# An antibody meets the ribonuclease P protein

The target is the protein component of ribonuclease P, the enzyme that trims precursor tRNAs, from Bacteroidota. The site spans strands, neighbouring helices and loops, mixing hydrophobic and polar side chains.

Target sequence: MCVKVKNYLYQSNYSTKVPAKFNKQERLCSKKQIDLLFQKGSSTIAFPLKLIYMETELAYVKPCQAMFVVPKRSFKKAHDRNKLKRRMREAYRLNKNALYEALNLKNKKIILSFLFVGKKAEEYKEIETAIILQLKKIEVALKPVK

Starting antibody Fv: VH: QVQLKQSDAELVKPGASVKISCKASGYTDTLALMHWVKQKPEQGLDWIGYIIPELNHIKYNEKFKDKVTLTADKSSSTASMHLNSLTSEDSAVYFCKREFVTENYWGQGTTLTVSS VL: DILMTQSHKFMSTSVGDRVSITCKASQDVWKFVAWYQQKPGRSPKVLIYSASNRYTGVPDRFTGSGSGTDFTLTISNVQSEDLTDYFCQQVYSLPLTFGVGTKLELK

Folding the sequences together gives this model.
Amino acid sequence: MCVKVKNYLYQSNYSTKVPAKFNKQERLCSKKQIDLLFQKGSSTIAFPLKLIYMETELAYVKPCQAMFVVPKRSFKKAHDRNKLKRRMREAYRLNKNALYEALNLKNKKIILSFLFVGKKAEEYKEIETAIILQLKKIEVALKPVK
Amino acid sequence: QVQLKQSDAELVKPGASVKISCKASGYTDTLALMHWVKQKPEQGLDWIGYIIPELNHIKYNEKFKDKVTLTADKSSSTASMHLNSLTSEDSAVYFCKREFVTENYWGQGTTLTVSS
Amino acid sequence: DILMTQSHKFMSTSVGDRVSITCKASQDVWKFVAWYQQKPGRSPKVLIYSASNRYTGVPDRFTGSGSGTDFTLTISNVQSEDLTDYFCQQVYSLPLTFGVGTKLELK
Repeated sequence: MCVKVKNYLYQSNYSTKVPAKFNKQERLCSKKQIDLLFQKGSSTIAFPLKLIYMETELAYVKPCQAMFVVPKRSFKKAHDRNKLKRRMREAYRLNKNALYEALNLKNKKIILSFLFVGKKAEEYKEIETAIILQLKKIEVALKPVK
Repeated sequence: QVQLKQSDAELVKPGASVKISCKASGYTDTLALMHWVKQKPEQGLDWIGYIIPELNHIKYNEKFKDKVTLTADKSSSTASMHLNSLTSEDSAVYFCKREFVTENYWGQGTTLTVSS
Repeated sequence: DILMTQSHKFMSTSVGDRVSITCKASQDVWKFVAWYQQKPGRSPKVLIYSASNRYTGVPDRFTGSGSGTDFTLTISNVQSEDLTDYFCQQVYSLPLTFGVGTKLELK
């Protein structure tokens, strides 16, 4: 099942970064790849997020596809889940470019999932901190120094 | 290889405080988690918390937040766990464990005995 | 907190047997379960991560399976050195809780 990700940019006057897009090509929607990711992917935690990722082959010019998951068991109302997903997507959108540069330099492509594992809604700052840390962990893990 | 060396066994009186250290050799500038785990004799394992030393980012098991303080010194590649107001319930073997993605390394354990 | 239940604290087996140790989570933890072996006086040793992935150097007689709430560690062709303690741990969400362990004993 494809993760439902809105195919448009969300811009804010509070952002000090150059606006970044999160295009359809950057959305992880392949059922086959999602199944493989959750079976074989490497995982790490930066509470309240669990990251699962793996190297893969992608036909797209962008080096990464991402999905964002908020479990229904943790948040019964769809509005609450969608609000958390929007915060996760926005934090990713604003902070992904350093990872993309590292992937392109190493000629690598990955798929990843951010899974919300907290019991309560977190503020945007907590979610952004976790996203930034997780993205940096991937950068460090991609190319161990020989 | 990453290796973890923990401080020696401790015998302490109730009411005292103790510091258990865990020194990492190998990769010292990664964003690894240093976990702490408690094992009482003939009982299971309890996860205490983790610290990410590079960021001084700490998460505690709520069960231990008033008992334990986690710290790290990046210059010496040493993570430490401080236990306060010791009682006999704190007698256990304490492990540090380094996690970076799929890499997992355990220290040898530090036995803490709290006895009158 | 997510409770991890190992229903058998002790299991009797013989060298050469096939034994399965079970672990049940109190809620869905996806595939985020690790299995550990611990010999007396030693640190735990990781056998399995992500429910079914064997760590490097772990003999292929150790197999992990399951997802969601029900997880199994299977040891085929049990060896004498396998007669020790085994723990599951969920690594999905904090606190990262362990099962109480299962001790394999000689029948």

Numbering runs sequentially along each chain, not by an antibody scheme. Every structure and effect on binding here is computed rather than measured. Each round mutates the template, the best design so far.

## The light-chain edge and CDR-H3

Light-chain K31, in CDR-L1, rests against target Q39. After K31N, how well does this antibody bind?

Prediction: Probably about as well as before. The asparagine hydrogen-bonds to the backbone of target F38 instead, apparently an even trade. The template stays.

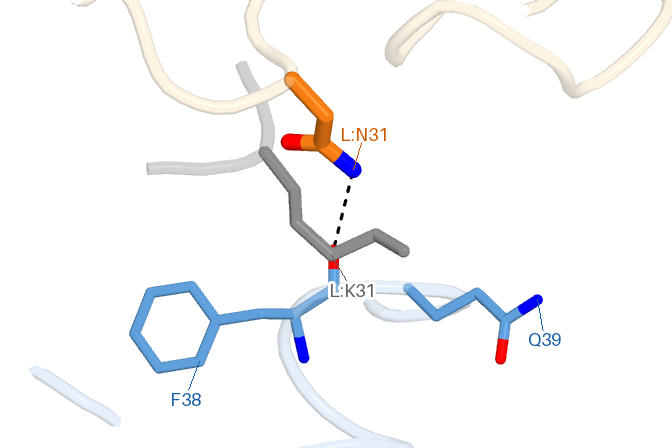
Light-chain K31N, with the old side chain gray, the new one orange, and target F38 and Q39 blue. Only one of the repeated predictions is pictured each time, with dashes for its possible hydrogen bonds; some don't hold up in repeat predictions, and the text doesn't count them.

Heavy-chain V101, in CDR-H3, touches target Y53. Should heavy-chain V101S + light-chain K31F be considered a gain-of-binding variant?

Prediction: No, it loses a great deal of binding. No reliable bound arrangement emerges, so contacts cannot tell us which mutation is responsible.

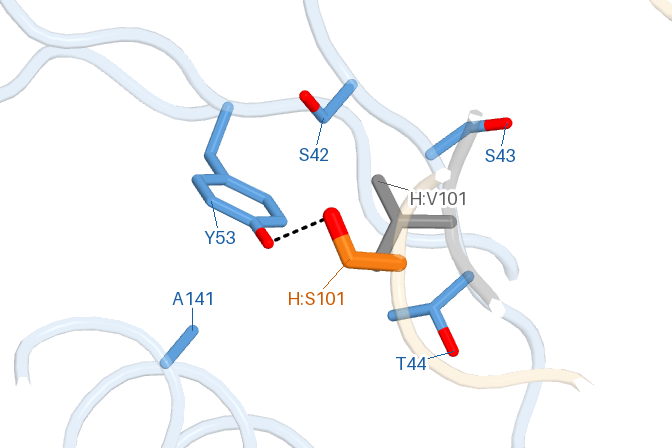
Heavy-chain V101S beside target S42, S43, T44, Y53 and A141.

Light-chain Y92, in CDR-L3, lies against target L115 and V117. What does heavy-chain V101R + light-chain Y92F do to recognition of the target?

Prediction: Recognition suffers badly, and the antibody cannot be placed with confidence. Arginine may be unwelcome near the target's lysines, though the lost tyrosine hydroxyl could also matter.

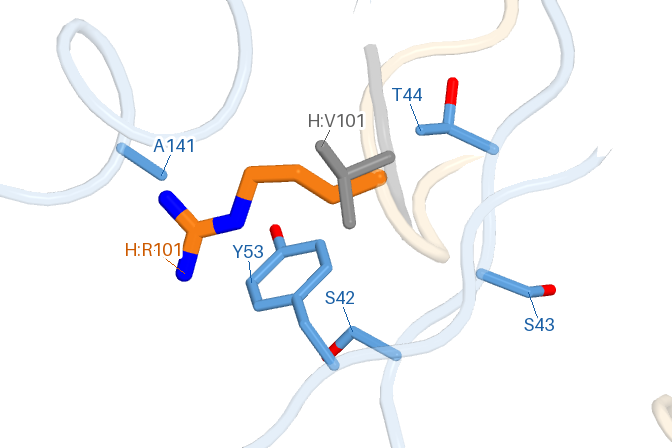
Heavy-chain V101R beside target S42, S43, T44, Y53 and A141.

## CDR-H1 and CDR-L3

Heavy-chain L31 meets target L133, K136 and K137 on a helix, while light-chain L94 meets target I45 and F47. Does heavy-chain L31F + light-chain L94Y improve binding, or is it a liability?

Prediction: It's a serious liability, leaving no dependable complex. Perhaps one of these leucine sites cannot fit a ring.

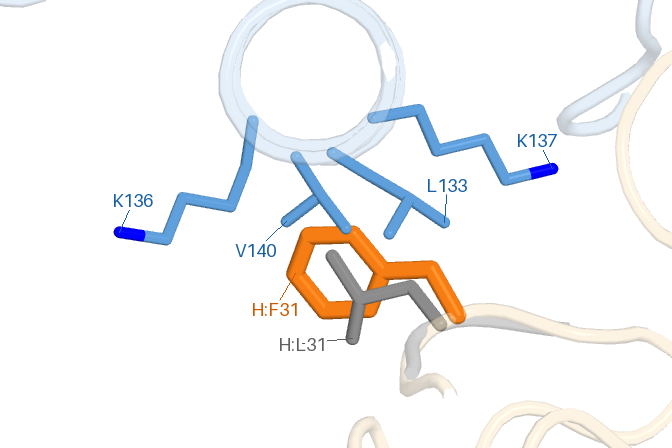
Heavy-chain L31F, laid onto the template's pose, with target L133, K136, K137 and V140.

In CDR-L3, V91 makes a backbone hydrogen bond to target K50, and L96 has no steady partner. Does light-chain V91D + L96F reduce binding?

Prediction: No, it increases it, and this becomes the template. The aspartate keeps the hydrogen bond and adds a salt bridge to K50, while the phenylalanine reaches target I45. Charge pairing, hydrophobic contact or both could explain the gain.

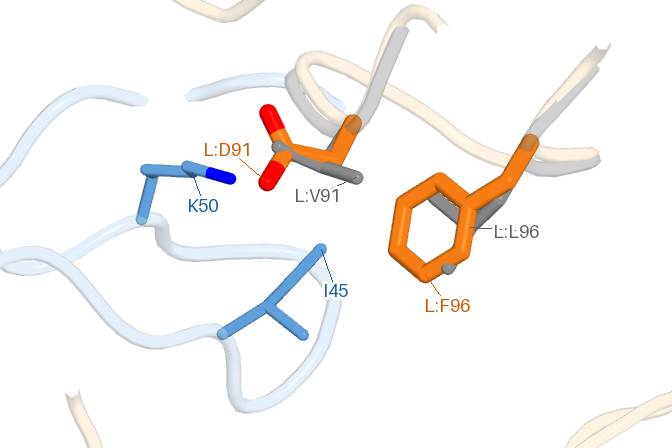
Light-chain V91D + L96F with target I45 and K50.

Light-chain Y92 covers target L115 and V117, and its neighbour S93 hydrogen-bonds to the V117 backbone. After light-chain Y92W + S93Y, how well does the antibody bind?

Prediction: Probably far less well. The tryptophan adds contacts with target K50 and P71. The new tyrosine touches V117 but hydrogen-bonds to target S74 instead. Meanwhile, heavy-chain L31 loses target Y8, and heavy-chain L55 loses target V5 and Y8. The bulkier pair may shift the antibody, and the backbone bond may be hard to replace.

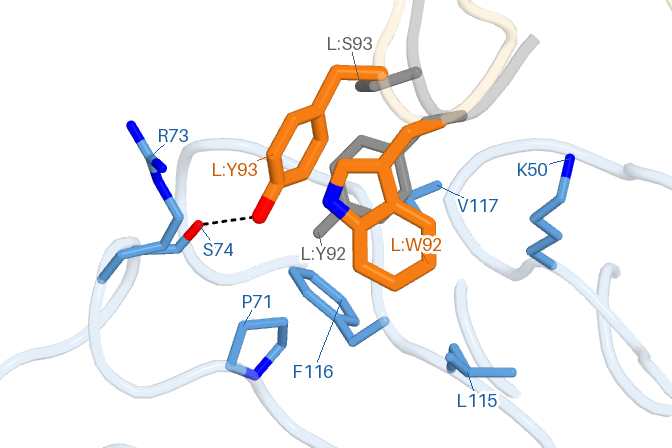
Light-chain Y92W + S93Y with target K50, P71, S74, L115 and V117.

The template therefore retains that backbone bond, and light-chain L94 against target I45 and F47. Should light-chain S93N + L94E be considered a gain-of-binding variant?

Prediction: No, binding falls sharply. The asparagine preserves the bond and leans on target V117, but the glutamate only grazes F47. Putting a charge on this hydrophobic patch is the likelier culprit, though it is not tested alone.

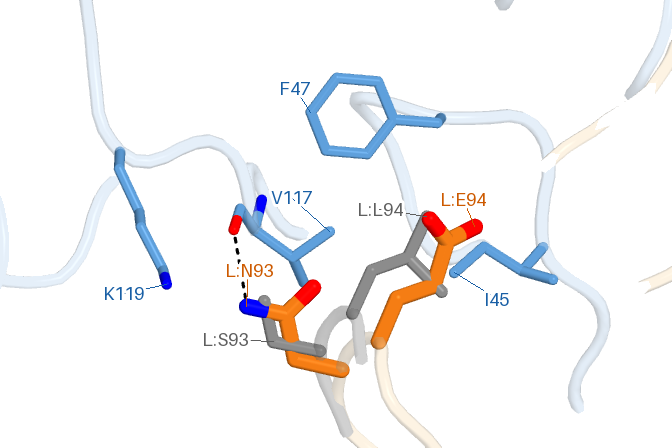
Light-chain S93N + L94E with target I45, F47, V117 and K119.

## The heavy chain between strands and helix

Return to heavy-chain V101, against target Y53. How does V101F affect recognition?

Prediction: Recognition improves, giving a new template. The ring touches target S42, S43, T44, L51 and Y53 on the strands, and K137 and A141 on the helix. It seems to fill a space that valine cannot span. Elsewhere, heavy-chain Y50 gains target I45 and light-chain S93 settles against target V117, while heavy-chain T102 leaves target S42.

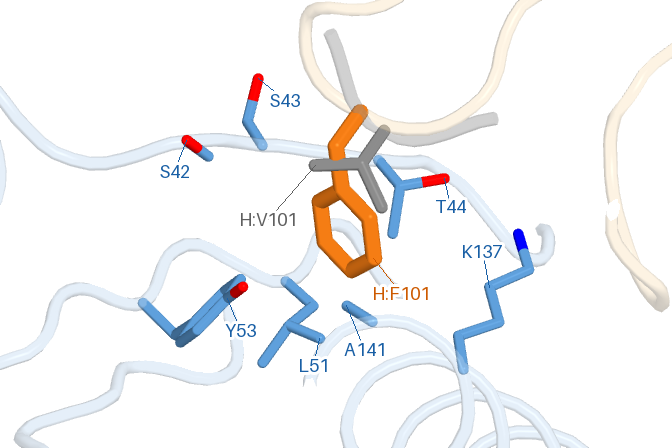
Heavy-chain V101F among target S42, S43, T44, L51, Y53, K137 and A141.

Heavy-chain L33, in CDR-H1, only brushes target T44, I45 and K137, and P53, in CDR-H2, makes no lasting contact. Does heavy-chain L33E + P53M improve binding, or is it a liability?

Prediction: It improves binding, and both mutations join the template. The glutamate hydrogen-bonds to T44, rests on I45 and forms a salt bridge with K137. The methionine finds no steady partner, so glutamate is the more plausible contributor, although the two are never separated. Heavy-chain L31 gains target V140, heavy-chain E54 gains target L133 and K136, and light-chain L94 loses target I45.

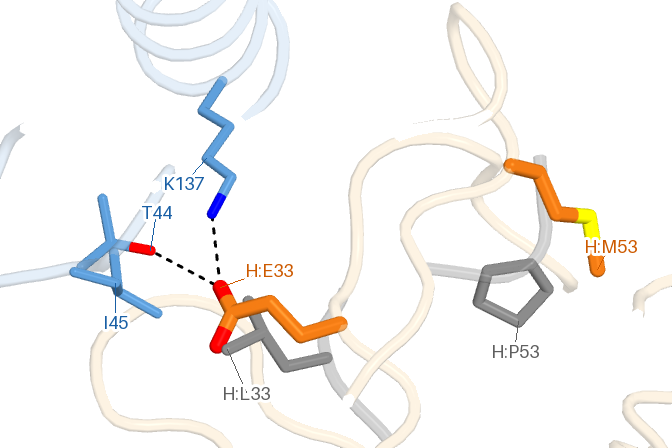
Heavy-chain L33E + P53M with target T44, I45 and K137.

Heavy-chain E54, in CDR-H2, now lies along target L133 and K136. Does E54Y reduce binding?

Prediction: No, binding holds. Tyrosine touches the same residues, suggesting that a negative charge is unnecessary here. The template keeps glutamate.

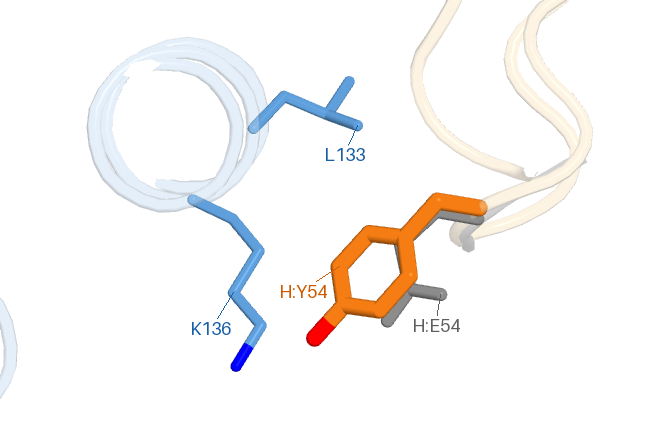
Heavy-chain E54Y with target L133 and K136.

Heavy-chain F101 sits between the target's strands and helix, and light-chain Y92 still covers target L115 and V117. After heavy-chain F101E + light-chain Y92E, how well does the antibody bind?

Prediction: Probably much less well, with no trustworthy structure to inspect. Replacing rings with carboxylates plausibly sacrifices packing and pushes charge against hydrophobic surfaces.

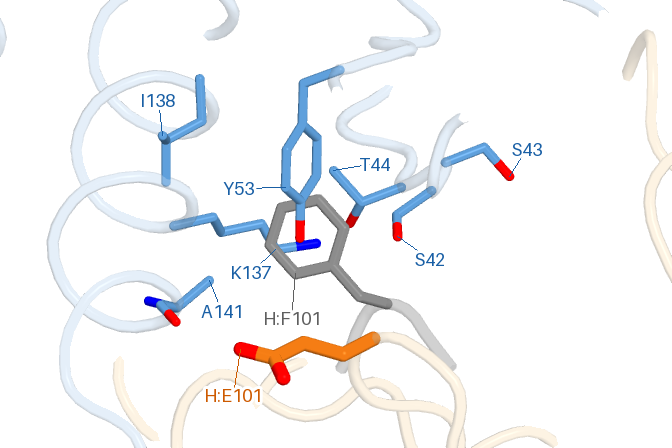
Heavy-chain F101E among target S42, S43, T44, Y53, K137, I138 and A141.

## Around the CDR3 loops and target V140

Light-chain P95, in CDR-L3, just skims target K119. Should P95G be considered a gain-of-binding variant?

Prediction: No, the effect is neutral, and proline stays. Glycine makes no stable contact, and light-chain F32 loses target L115. The proline ring apparently contributes little.

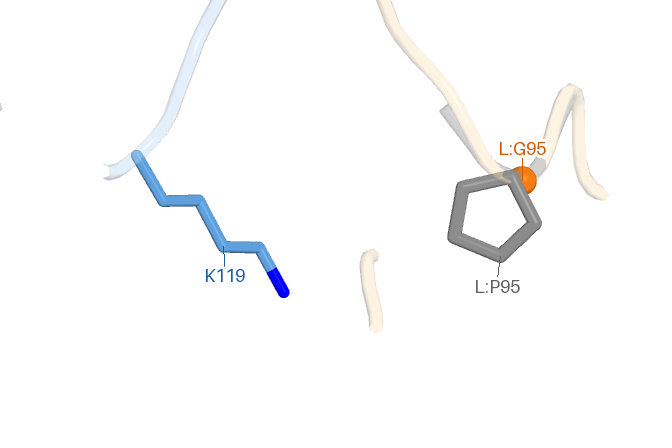
Light-chain P95G with target K119.

Heavy-chain F100, in CDR-H3, lies across target K137, V140 and A141. What does F100G do to recognition?

Prediction: Recognition suffers. Glycine holds none of those contacts, and heavy-chain E54 loses target K136. The ring probably matters as a cover for the helix, and glycine may also loosen the loop.

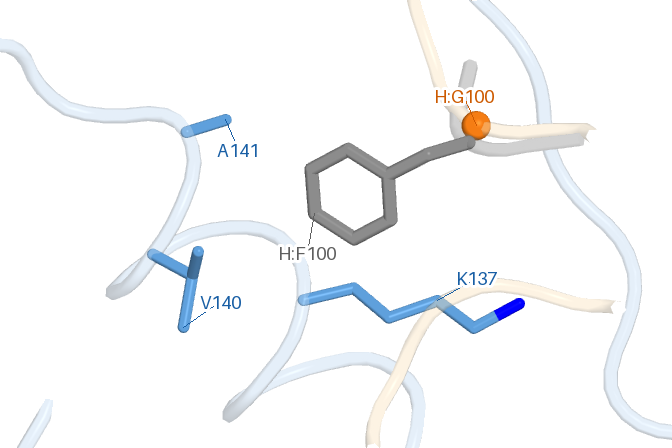
Heavy-chain F100G with target K137, V140 and A141.

Heavy-chain D29, in CDR-H1, also touches target V140. Does D29E improve binding, or is it a liability?

Prediction: Neither; it's neutral, and the template is unchanged. The longer acid still meets V140. Heavy-chain H57 gains target A46 while heavy-chain E54 loses target K136, shifts that may cancel.

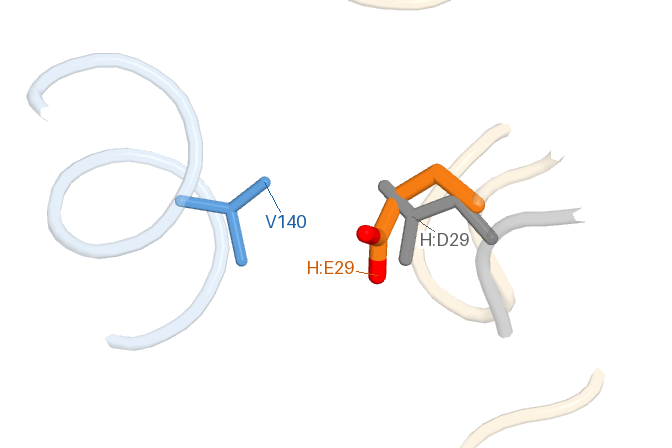
Heavy-chain D29E with target V140.

Heavy-chain F101 bridges the target's strands and helix, and light-chain D91 pairs with target K50. Does heavy-chain F101W + light-chain D91Q reduce binding?

Prediction: No, binding holds, though the pair is not adopted. Tryptophan keeps most of the ring's contacts, losing target L51 but hydrogen-bonding to the target's K137 backbone. Glutamine keeps the backbone bond to K50 without the salt bridge. Heavy-chain L55 and H57 gain target T129 and A46, while heavy-chain E54, heavy-chain F100 and light-chain F32 lose target K136, A141 and L115, respectively. Gains may offset losses, or the salt bridge may be dispensable.

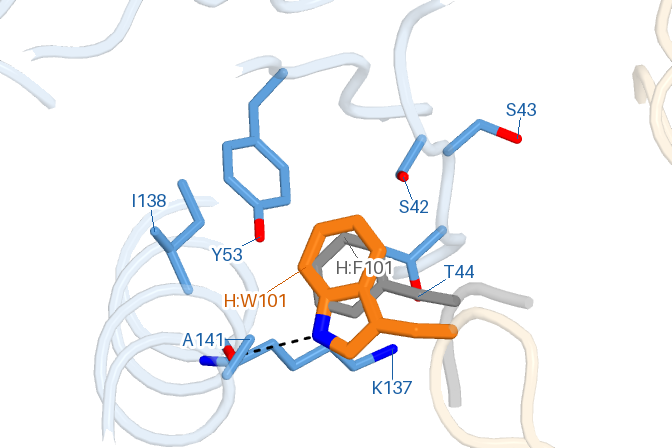
Heavy-chain F101W among target S42, S43, T44, Y53, K137, I138 and A141.

## The whole interface

The best design carries heavy-chain L33E + P53M + V101F and light-chain V91D + L96F. Its interface is confidently modelled, and it is predicted to bind far better than the starting antibody.

Final sequence: VH: QVQLKQSDAELVKPGASVKISCKASGYTDTLAEMHWVKQKPEQGLDWIGYIIMELNHIKYNEKFKDKVTLTADKSSSTASMHLNSLTSEDSAVYFCKREFFTENYWGQGTTLTVSS VL: DILMTQSHKFMSTSVGDRVSITCKASQDVWKFVAWYQQKPGRSPKVLIYSASNRYTGVPDRFTGSGSGTDFTLTISNVQSEDLTDYFCQQDYSLPFTFGVGTKLELK

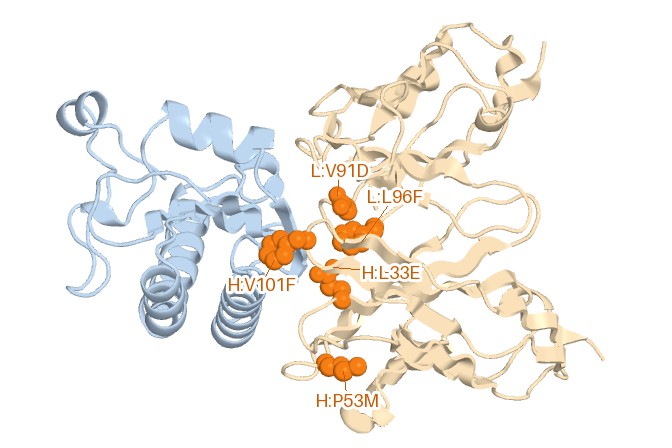
The final complex, target pale blue and antibody pale orange, with side chains that differ from the start as orange spheres.

So what does this target want? The predictions favor aromatic rings in CDR-H3, with heavy-chain F100 on the helix and phenylalanine, or perhaps tryptophan, at heavy-chain 101 between helix and strands. On the evidence of paired mutations, they also favor acids facing lysines, heavy-chain E33 at target K137 and light-chain D91 at target K50, plus light-chain F96 against target I45. Light-chain W30 and F32, never varied, cover the hydrophobic surface around target L115.

The predictions disfavor removing the ring at heavy-chain 100. Less certainly, because these mutations come in pairs, they argue against serine or charged residues at heavy-chain 101, and for keeping heavy-chain L31 and light-chain Y92, S93 and L94.